# Nanobody substitutions against an Rrf2 family regulator

The target is an Rrf2 family transcriptional regulator from Gammaproteobacteria bacterium RBG_16_57_12.

Target sequence: MISQTGKHALHVLGYLAENPDKCISGQDIAKAIDVPANYLGKILNQLAKHGFVDSRKGWGGGFTIMESAMHRPISEVLDMIQGPTATQKKECAFGLGECNDDQPCPLHVFYKPVRALYEDMLKNVTIGQLSLKRK

Starting nanobody, numbered sequentially along the chain: QVQLQESGGGLVQAGGSLRLSCAGSGRISVLAIMAWFRQAPGKEREFVSSISSSNGKTVYRDSVKGRFTIARDNAANAVYLQMNSLKPEDTAVYYCAAFDVLDSELYWGQGTQVTVSS

The predicted pose of the binder on its target:
Amino acid sequence: MISQTGKHALHVLGYLAENPDKCISGQDIAKAIDVPANYLGKILNQLAKHGFVDSRKGWGGGFTIMESAMHRPISEVLDMIQGPTATQKKECAFGLGECNDDQPCPLHVFYKPVRALYEDMLKNVTIGQLSLKRK
Amino acid sequence: QVQLQESGGGLVQAGGSLRLSCAGSGRISVLAIMAWFRQAPGKEREFVSSISSSNGKTVYRDSVKGRFTIARDNAANAVYLQMNSLKPEDTAVYYCAAFDVLDSELYWGQGTQVTVSS
Repeated sequence: MISQTGKHALHVLGYLAENPDKCISGQDIAKAIDVPANYLGKILNQLAKHGFVDSRKGWGGGFTIMESAMHRPISEVLDMIQGPTATQKKECAFGLGECNDDQPCPLHVFYKPVRALYEDMLKNVTIGQLSLKRK
Repeated sequence: QVQLQESGGGLVQAGGSLRLSCAGSGRISVLAIMAWFRQAPGKEREFVSSISSSNGKTVYRDSVKGRFTIARDNAANAVYLQMNSLKPEDTAVYYCAAFDVLDSELYWGQGTQVTVSS
């Protein structure tokens, strides 16, 4: 399952990917995705450190999505934020520990038949695809 | 707030066909898995078929493979289930489901009855 921090990271990247030419402040990003600015500071710094966004300091500074990041799968972001266990282990998609037939999570019945599609999405959907228009 | 509404259920003779529709309202992300489940009286709700919104890959329950076809229309925010060669054991309430992977939210429709007479 994607953690709350992982969801926020993907929402940040999706928003920046919709505005690839803009340098957007951390406060404006936080407002756009409805998350407290202090909470996002660590996420944004990790994204910058790992090459997903470019960070500009000073007056008028902010964050811009890296062009190279647009082509990277979302699993790379999740692995960086949550560690490999969130995307590669047999964890419950809903974050309830490891799922197995001996100790199934409450949503095991739903997740078991769709797990392959879920894992395929994480490995193959790119950050750029998070910005797809719905027209 | 995603809302799902099924339609197309009814009474049909064995060997017949029905097409179920599921219309969605609200925002569904590109990271969504649309699915059909069914529940016969006294039984657990069971998986029928699923389709990925991102690339159209499908999964089928073995007992319906070759007889049922799931399809999607992302522009219409809809998913369909074409059910051919229907059998009495396909009798159930059919539920549309949507799992938004990005927000980890699971949505269910209210169901549509399918009854297959012998």

All structures and binding outcomes here are computed predictions, not measurements.

## Trial 1: Leu31→Asp/Ala32→Gly

In the binder's CDR1, Leu31 rests against the target's Ile74, Met121, Val125 and Leu130, while Ala32 grazes Met121. The pair of substitutions is predicted to diminish binding. The nanobody adopts a different pose, with Asp31 forming a salt bridge to target Arg134 and Gly32 making no lasting contact. A carboxylate probably suits leucine's hydrophobic patch poorly. The starting design remains the baseline.

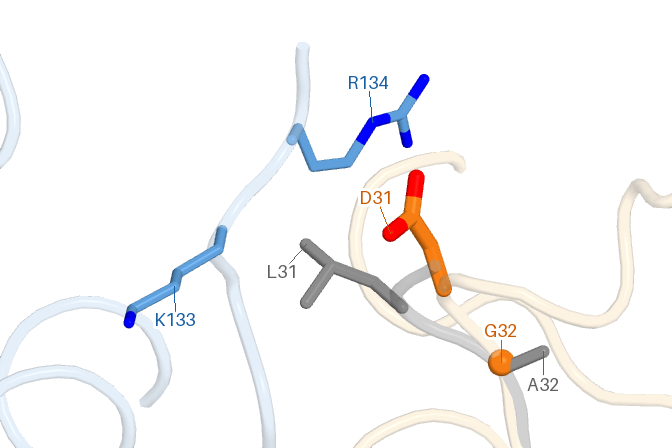
Leu31→Asp/Ala32→Gly near target Lys133 and Arg134, with the old binder overlaid on the new pose, old side chains gray, new ones orange and target residues blue. The close-ups each come from a single predicted structure, whose polar contacts are dashed; the text goes by what most predictions agree on, which may be fewer bonds.

## Trial 2: Ser50→Gly/Ser54→His

Both serines lie in CDR2, Ser50 brushing target Val114 and Leu117, and Ser54 brushing Met121 and Val125. Predicted affinity rises, and this design becomes the baseline. His54 settles against Val125, while Gly50 only skims Leu117. The ring may cover nonpolar surface that serine hardly reaches, though neither substitution is tested alone.

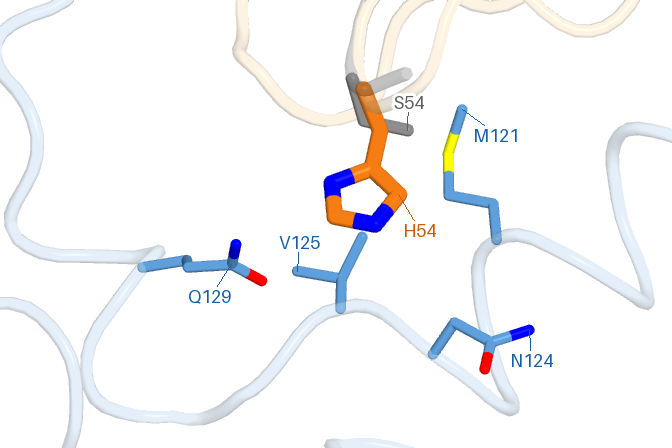
Ser54→His with target Met121, Asn124, Val125 and Gln129.

## Trial 3: Ala35→Leu/Asp103→Glu

Ala35 in CDR1 has no stable contact, and Asp103 in CDR3 hydrogen-bonds to target His11. Together the substitutions are predicted to boost binding, and both are carried forward. Leu35 reaches target Val114, which binder Ile33 releases. Glu103 keeps the hydrogen bond and adds a salt bridge to target Lys7. Binder Phe47, Phe99 and Leu102 also pick up Tyr111, Leu107 and Lys7, respectively. Extra reach with unchanged chemistry plausibly helps at both positions.

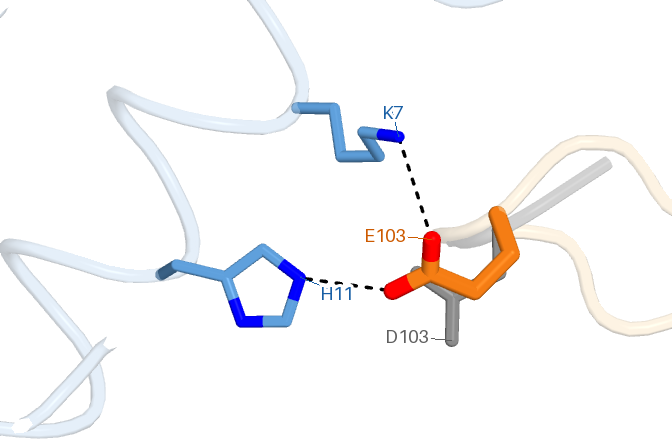
Asp103→Glu with target Lys7 and His11.

## Trial 4: Leu31→Ile/Glu103→Arg

Leu31 occupies the target's hydrophobic patch around Val125, and Glu103 pairs with Lys7 and His11. Predicted affinity falls, so the baseline stands. Ile31 misses Ile74. Arg103 hydrogen-bonds to Lys7 through backbone but loses the salt bridge and brings positive charge near target Arg134. Charge reversal is a likely cost, although the altered branching at position 31 may contribute.

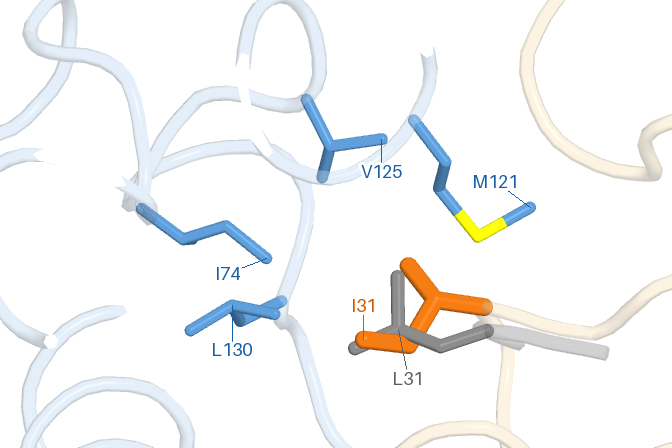
Leu31→Ile with target Ile74, Met121, Val125 and Leu130.

## Trial 5: Val101→Phe/Ser104→Ala

In CDR3, Val101 lies against target Tyr118 and Met121, and Ser104 lightly touches Met1 and Ile2. This combination is predicted to diminish binding and is dropped. Phe101 adds target Met1, and Ala104 has no regular partner. Meanwhile, binder Ile33, Leu35 and Phe99 lose Tyr118, Val114 and Leu107, respectively, suggesting that the bulky ring pushes its neighbours off the target.

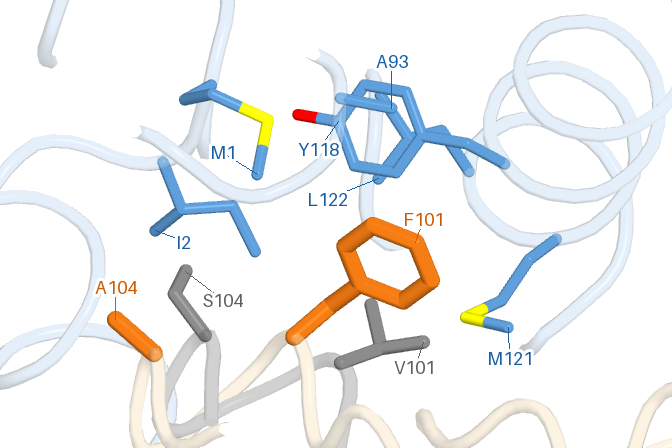
Val101→Phe/Ser104→Ala with target Met1, Ile2, Tyr118 and Met121.

## Trial 6: Ile33→Lys/Leu102→Phe

Ile33 in CDR1 contacts target Leu117 and Tyr118, while Leu102 in CDR3 meets Lys7, Leu10 and His11. Predicted affinity falls sharply, and the baseline is kept. The complex cannot be modelled reliably, so no new contacts can be assigned. Burying lysine's charge or crowding the site with phenylalanine could each be responsible.

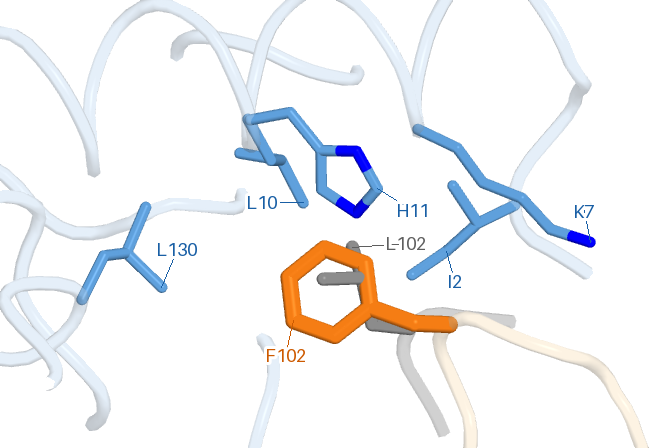
Leu102→Phe with target Lys7, Leu10 and His11.

## Trial 7: Val59→Ile/Phe99→Lys

Val59 in CDR2 sits on target Pro113 and Leu117, and Phe99 in CDR3 on Leu107 and Tyr118. The substitutions are predicted to diminish binding and are not retained. Ile59 adds Val114, but Lys99 only grazes Ala93 and Tyr118. The pose shifts, creating framework contacts with target Leu107 and Phe110 while breaking Glu103's salt bridge. A flexible, charged chain is probably a poor replacement for the ring on this nonpolar surface.

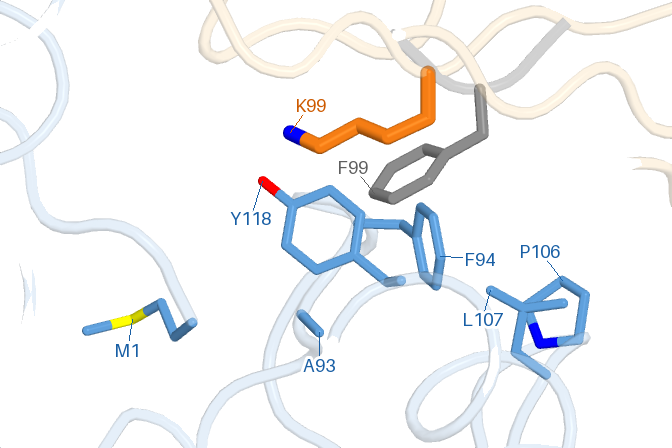
Phe99→Lys with target Ala93, Leu107 and Tyr118.

## Trial 8: Lys57→Leu/Ser104→Thr

Lys57 in CDR2 touches target Leu117 and forms a salt bridge with Asp120, while Ser104 skims Met1 and Ile2. Predicted affinity holds about steady, and the baseline stays. Leu57 leans on Asp120, Thr104 brushes target Lys7, and binder Glu103 gains a backbone hydrogen bond to Lys7. The lost salt bridge is apparently dispensable or compensated.

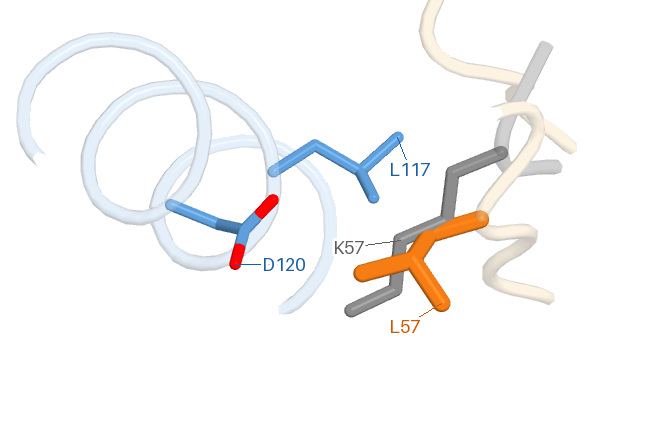
Lys57→Leu with target Leu117 and Asp120.

## Trial 9: Leu102→Lys/Leu106→Glu

Leu102 nestles against target Lys7, Leu10 and His11, and Leu106, also in CDR3, just reaches Phe110. With both charges introduced, predicted affinity falls, and the variant is set aside. Lys102 keeps Leu10 and His11 but leaves Lys7, Glu106 makes no lasting contact, and Glu103 loses its salt bridge. Repulsion between the binder's new lysine and target Lys7 is one plausible cause.

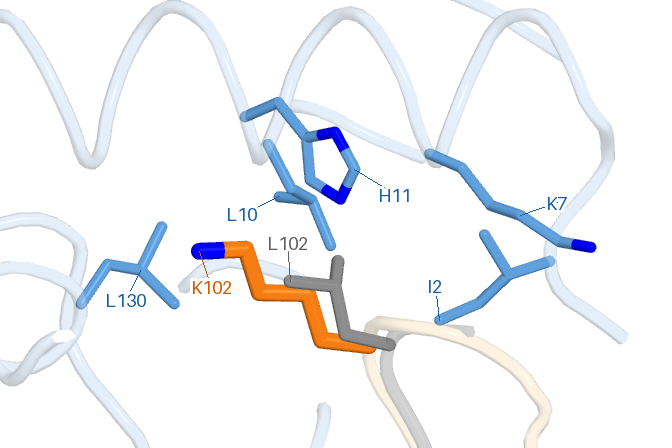
Leu102→Lys with target Lys7, Leu10 and His11.

## Trial 10: Ala32→Tyr/Ser53→Trp

Ala32 has only a glancing contact with target Met121, and Ser53 in CDR2 has no stable partner. The two aromatics are predicted to boost binding and join the baseline. Yet Tyr32 still only grazes Met121, and Trp53 has no consistent target contact. Binder Ile33 does gain Met121, hinting at an effect on loop shape, but direct contacts do not explain the result.

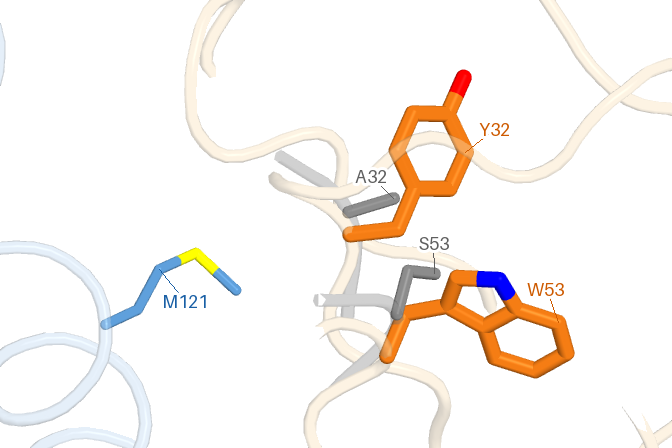
Ala32→Tyr/Ser53→Trp with target Met121.

## Trial 11: Ile33→Trp/Phe99→Leu

Ile33 now spans target Leu117, Tyr118 and Met121, and Phe99 also touches Tyr118. Predicted affinity falls steeply, leaving the baseline in place. Both new residues miss Tyr118: Trp33 keeps Leu117 and Met121, while Leu99 meets target Phe94. Binder Leu35 loses Val114, and Leu102 loses His11. Since both replacements are hydrophobic, the likely problem is shape.

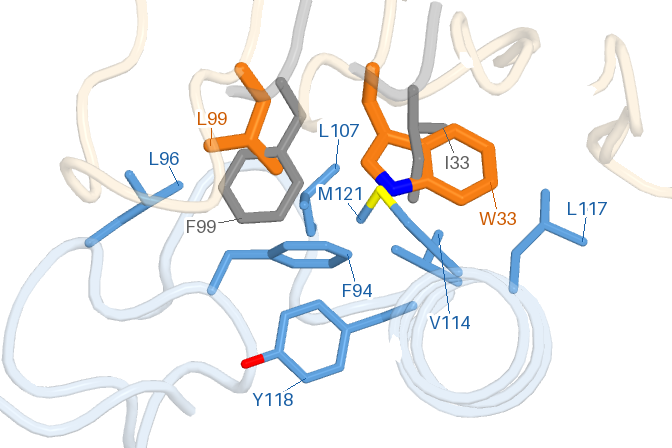
Ile33→Trp/Phe99→Leu with target Phe94, Leu117, Tyr118 and Met121.

## Trial 12: Tyr32→Val/Glu103→Phe

Tyr32 skims target Met121, while Glu103 holds Lys7 by a salt bridge and His11 by a hydrogen bond. This pair is predicted to diminish binding and is discarded. Val32 brushes Met121 much as tyrosine does, but Phe103 makes only faint contact with Lys7. Losing the carboxylate's polar interactions is the likelier cause.

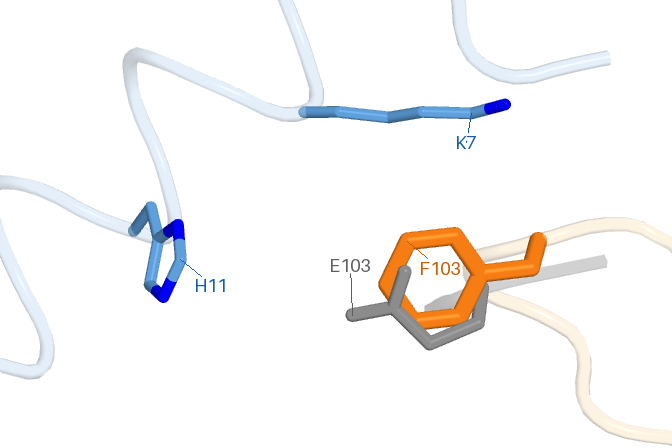
Glu103→Phe with target Lys7 and His11.

## Trial 13: Ser52→Thr/Glu103→Phe

Ser52 in CDR2 lightly touches target Leu117 and Met121, and Glu103 engages Lys7 and His11 as before. Predicted affinity falls, so neither substitution is kept. Thr52 sits more firmly on Leu117, but Phe103 again only grazes Lys7. Binder Phe99 also loses Tyr118, and Leu102 loses His11. A decline alongside either partner substitution strengthens the case for glutamate at 103.

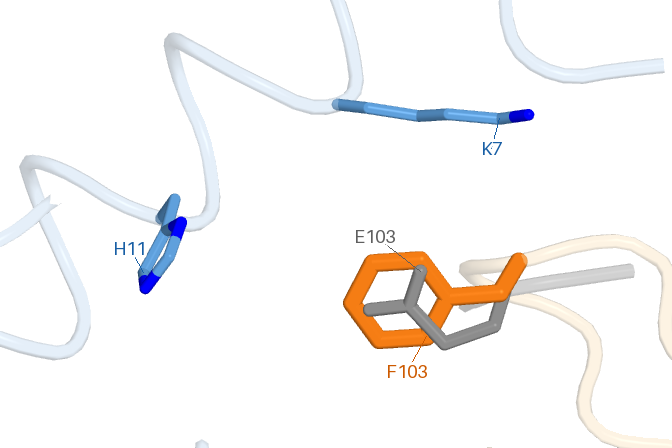
Glu103→Phe, in the Thr52 variant, with target Lys7 and His11.

## Trial 14: Leu31→Thr/Ser104→Gln

Leu31 covers target Ile74, Met121, Val125 and Leu130, while Ser104 now brushes Ile2 and Phe94. Predicted binding is essentially unchanged, as is the baseline. Thr31 retains only Met121, and Gln104 makes scattered light contacts. Binder Val30 gains target Gln129, while Ile33 loses Met121. The new contacts may offset the losses, but full coverage of this patch appears not to be essential.

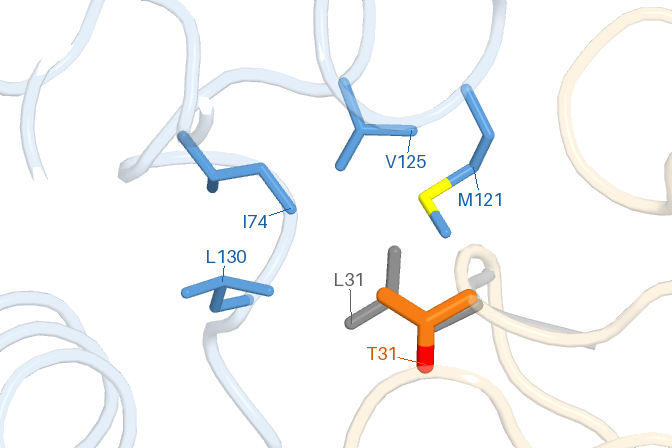
Leu31→Thr with target Ile74, Met121, Val125 and Leu130.

## Trial 15: Leu31→Ser/Tyr32→Pro

Leu31 lies in that same target patch, with Tyr32 at the edge of Met121. The substitutions are predicted to diminish binding greatly and are left behind. Ser31 has no lasting contact, and Pro32 takes over Met121 and Val125. Farther away, binder Leu35 loses Val114 and Glu103 loses its salt bridge. Given that threonine is tolerated at 31, proline's backbone constraint may be compounding the loss of leucine.

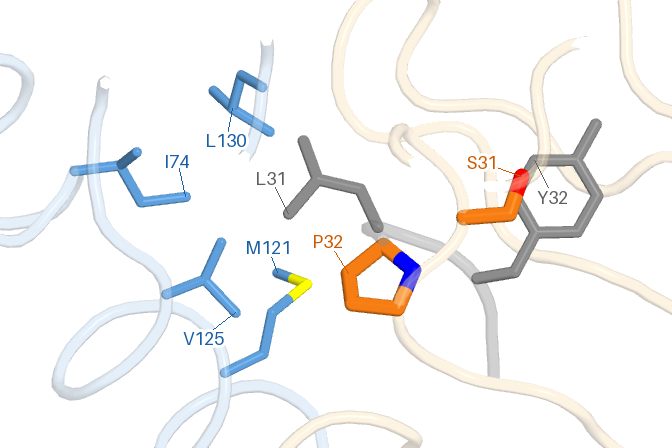
Leu31→Ser/Tyr32→Pro with target Ile74, Met121, Val125 and Leu130.

## Trial 16: Tyr32→Ser/Leu35→Ile

Tyr32 makes its light contact with target Met121, and Leu35 rests on Val114. Predicted affinity scarcely moves, and the baseline is retained. Ser32 and Ile35 reproduce those contacts, and binder Leu106 gains target Phe110. Position 35 seems to accept either isomer, and position 32 seems not to need a ring.

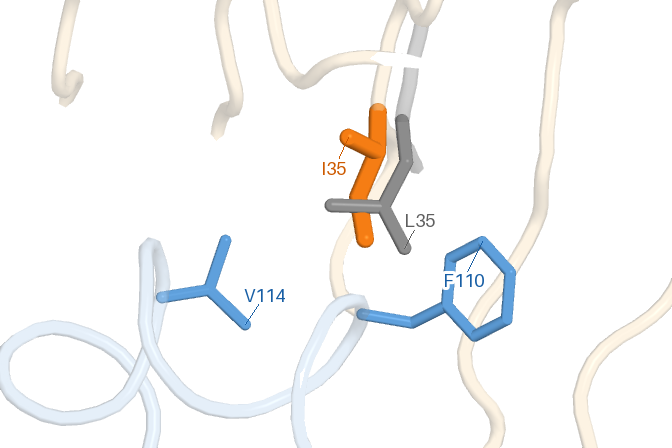
Leu35→Ile with target Phe110 and Val114.

## Trial 17: Val101→Ile/Ser104→Ala

Val101 contacts target Tyr118 and Met121, while Ser104 grazes Ile2 and Phe94. No appreciable change in binding is predicted, so the baseline stays. Ile101 keeps both partners, and Ala104 skims Ala93 and Phe94. Binder Leu106 gains Phe94 as Phe99 loses Tyr118. Tolerance of Ala104 here points toward Phe101 as the liability in trial 5, although the baselines differ.

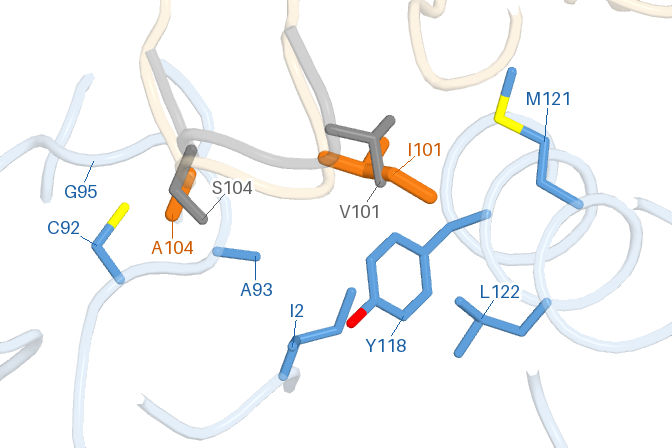
Val101→Ile/Ser104→Ala with target Ile2, Ala93, Tyr118 and Met121.

## The resulting design

The best design comes from trial 10 and carries Ala32→Tyr/Ala35→Leu/Ser50→Gly/Ser53→Trp/Ser54→His/Asp103→Glu. Its predicted affinity is far above that of the starting nanobody, and its interface is modelled with confidence.

Final sequence: QVQLQESGGGLVQAGGSLRLSCAGSGRISVLYIMLWFRQAPGKEREFVSGISWHNGKTVYRDSVKGRFTIARDNAANAVYLQMNSLKPEDTAVYYCAAFDVLESELYWGQGTQVTVSS

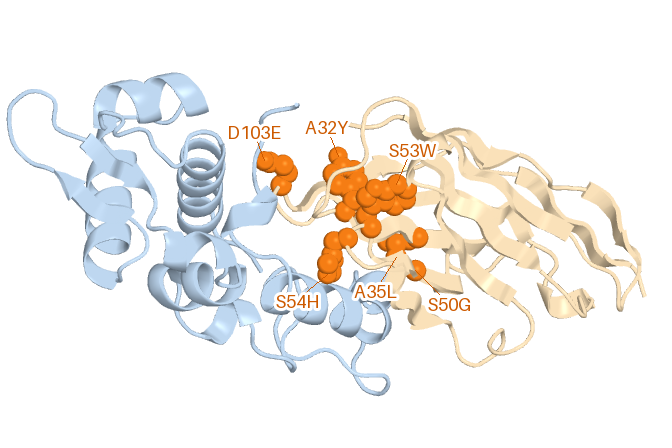
The final complex, with the target pale blue, the binder pale orange and side chains that differ from the start as orange spheres.

## What this target wants from a binder

The predictions favor closely fitted hydrophobic residues along the target's helical face formed by Val114, Leu117, Tyr118 and Met121. On the binder, that means isoleucine at 33, leucine or isoleucine at 35, phenylalanine at 99, and valine or isoleucine at 101. Leu31 and His54 extend the coverage to target Val125, although threonine can serve at 31.

At target Lys7 and His11, the predictions favor binder Leu102 beside Glu103, whose carboxylate reaches both residues. Binder Asn55 and Lys57 engage target Asp120, but the lysine appears replaceable. Position 104 is permissive, and Tyr32 and Trp53 arrive with a predicted gain that their own contacts leave unexplained.

The predictions disfavor designs with charge at binder positions 31, 33, 99 or 102, large rings at 33, 101 or 102, proline at 32, or arginine or phenylalanine at 103. Because every trial pairs substitutions, these individual preferences remain inferences.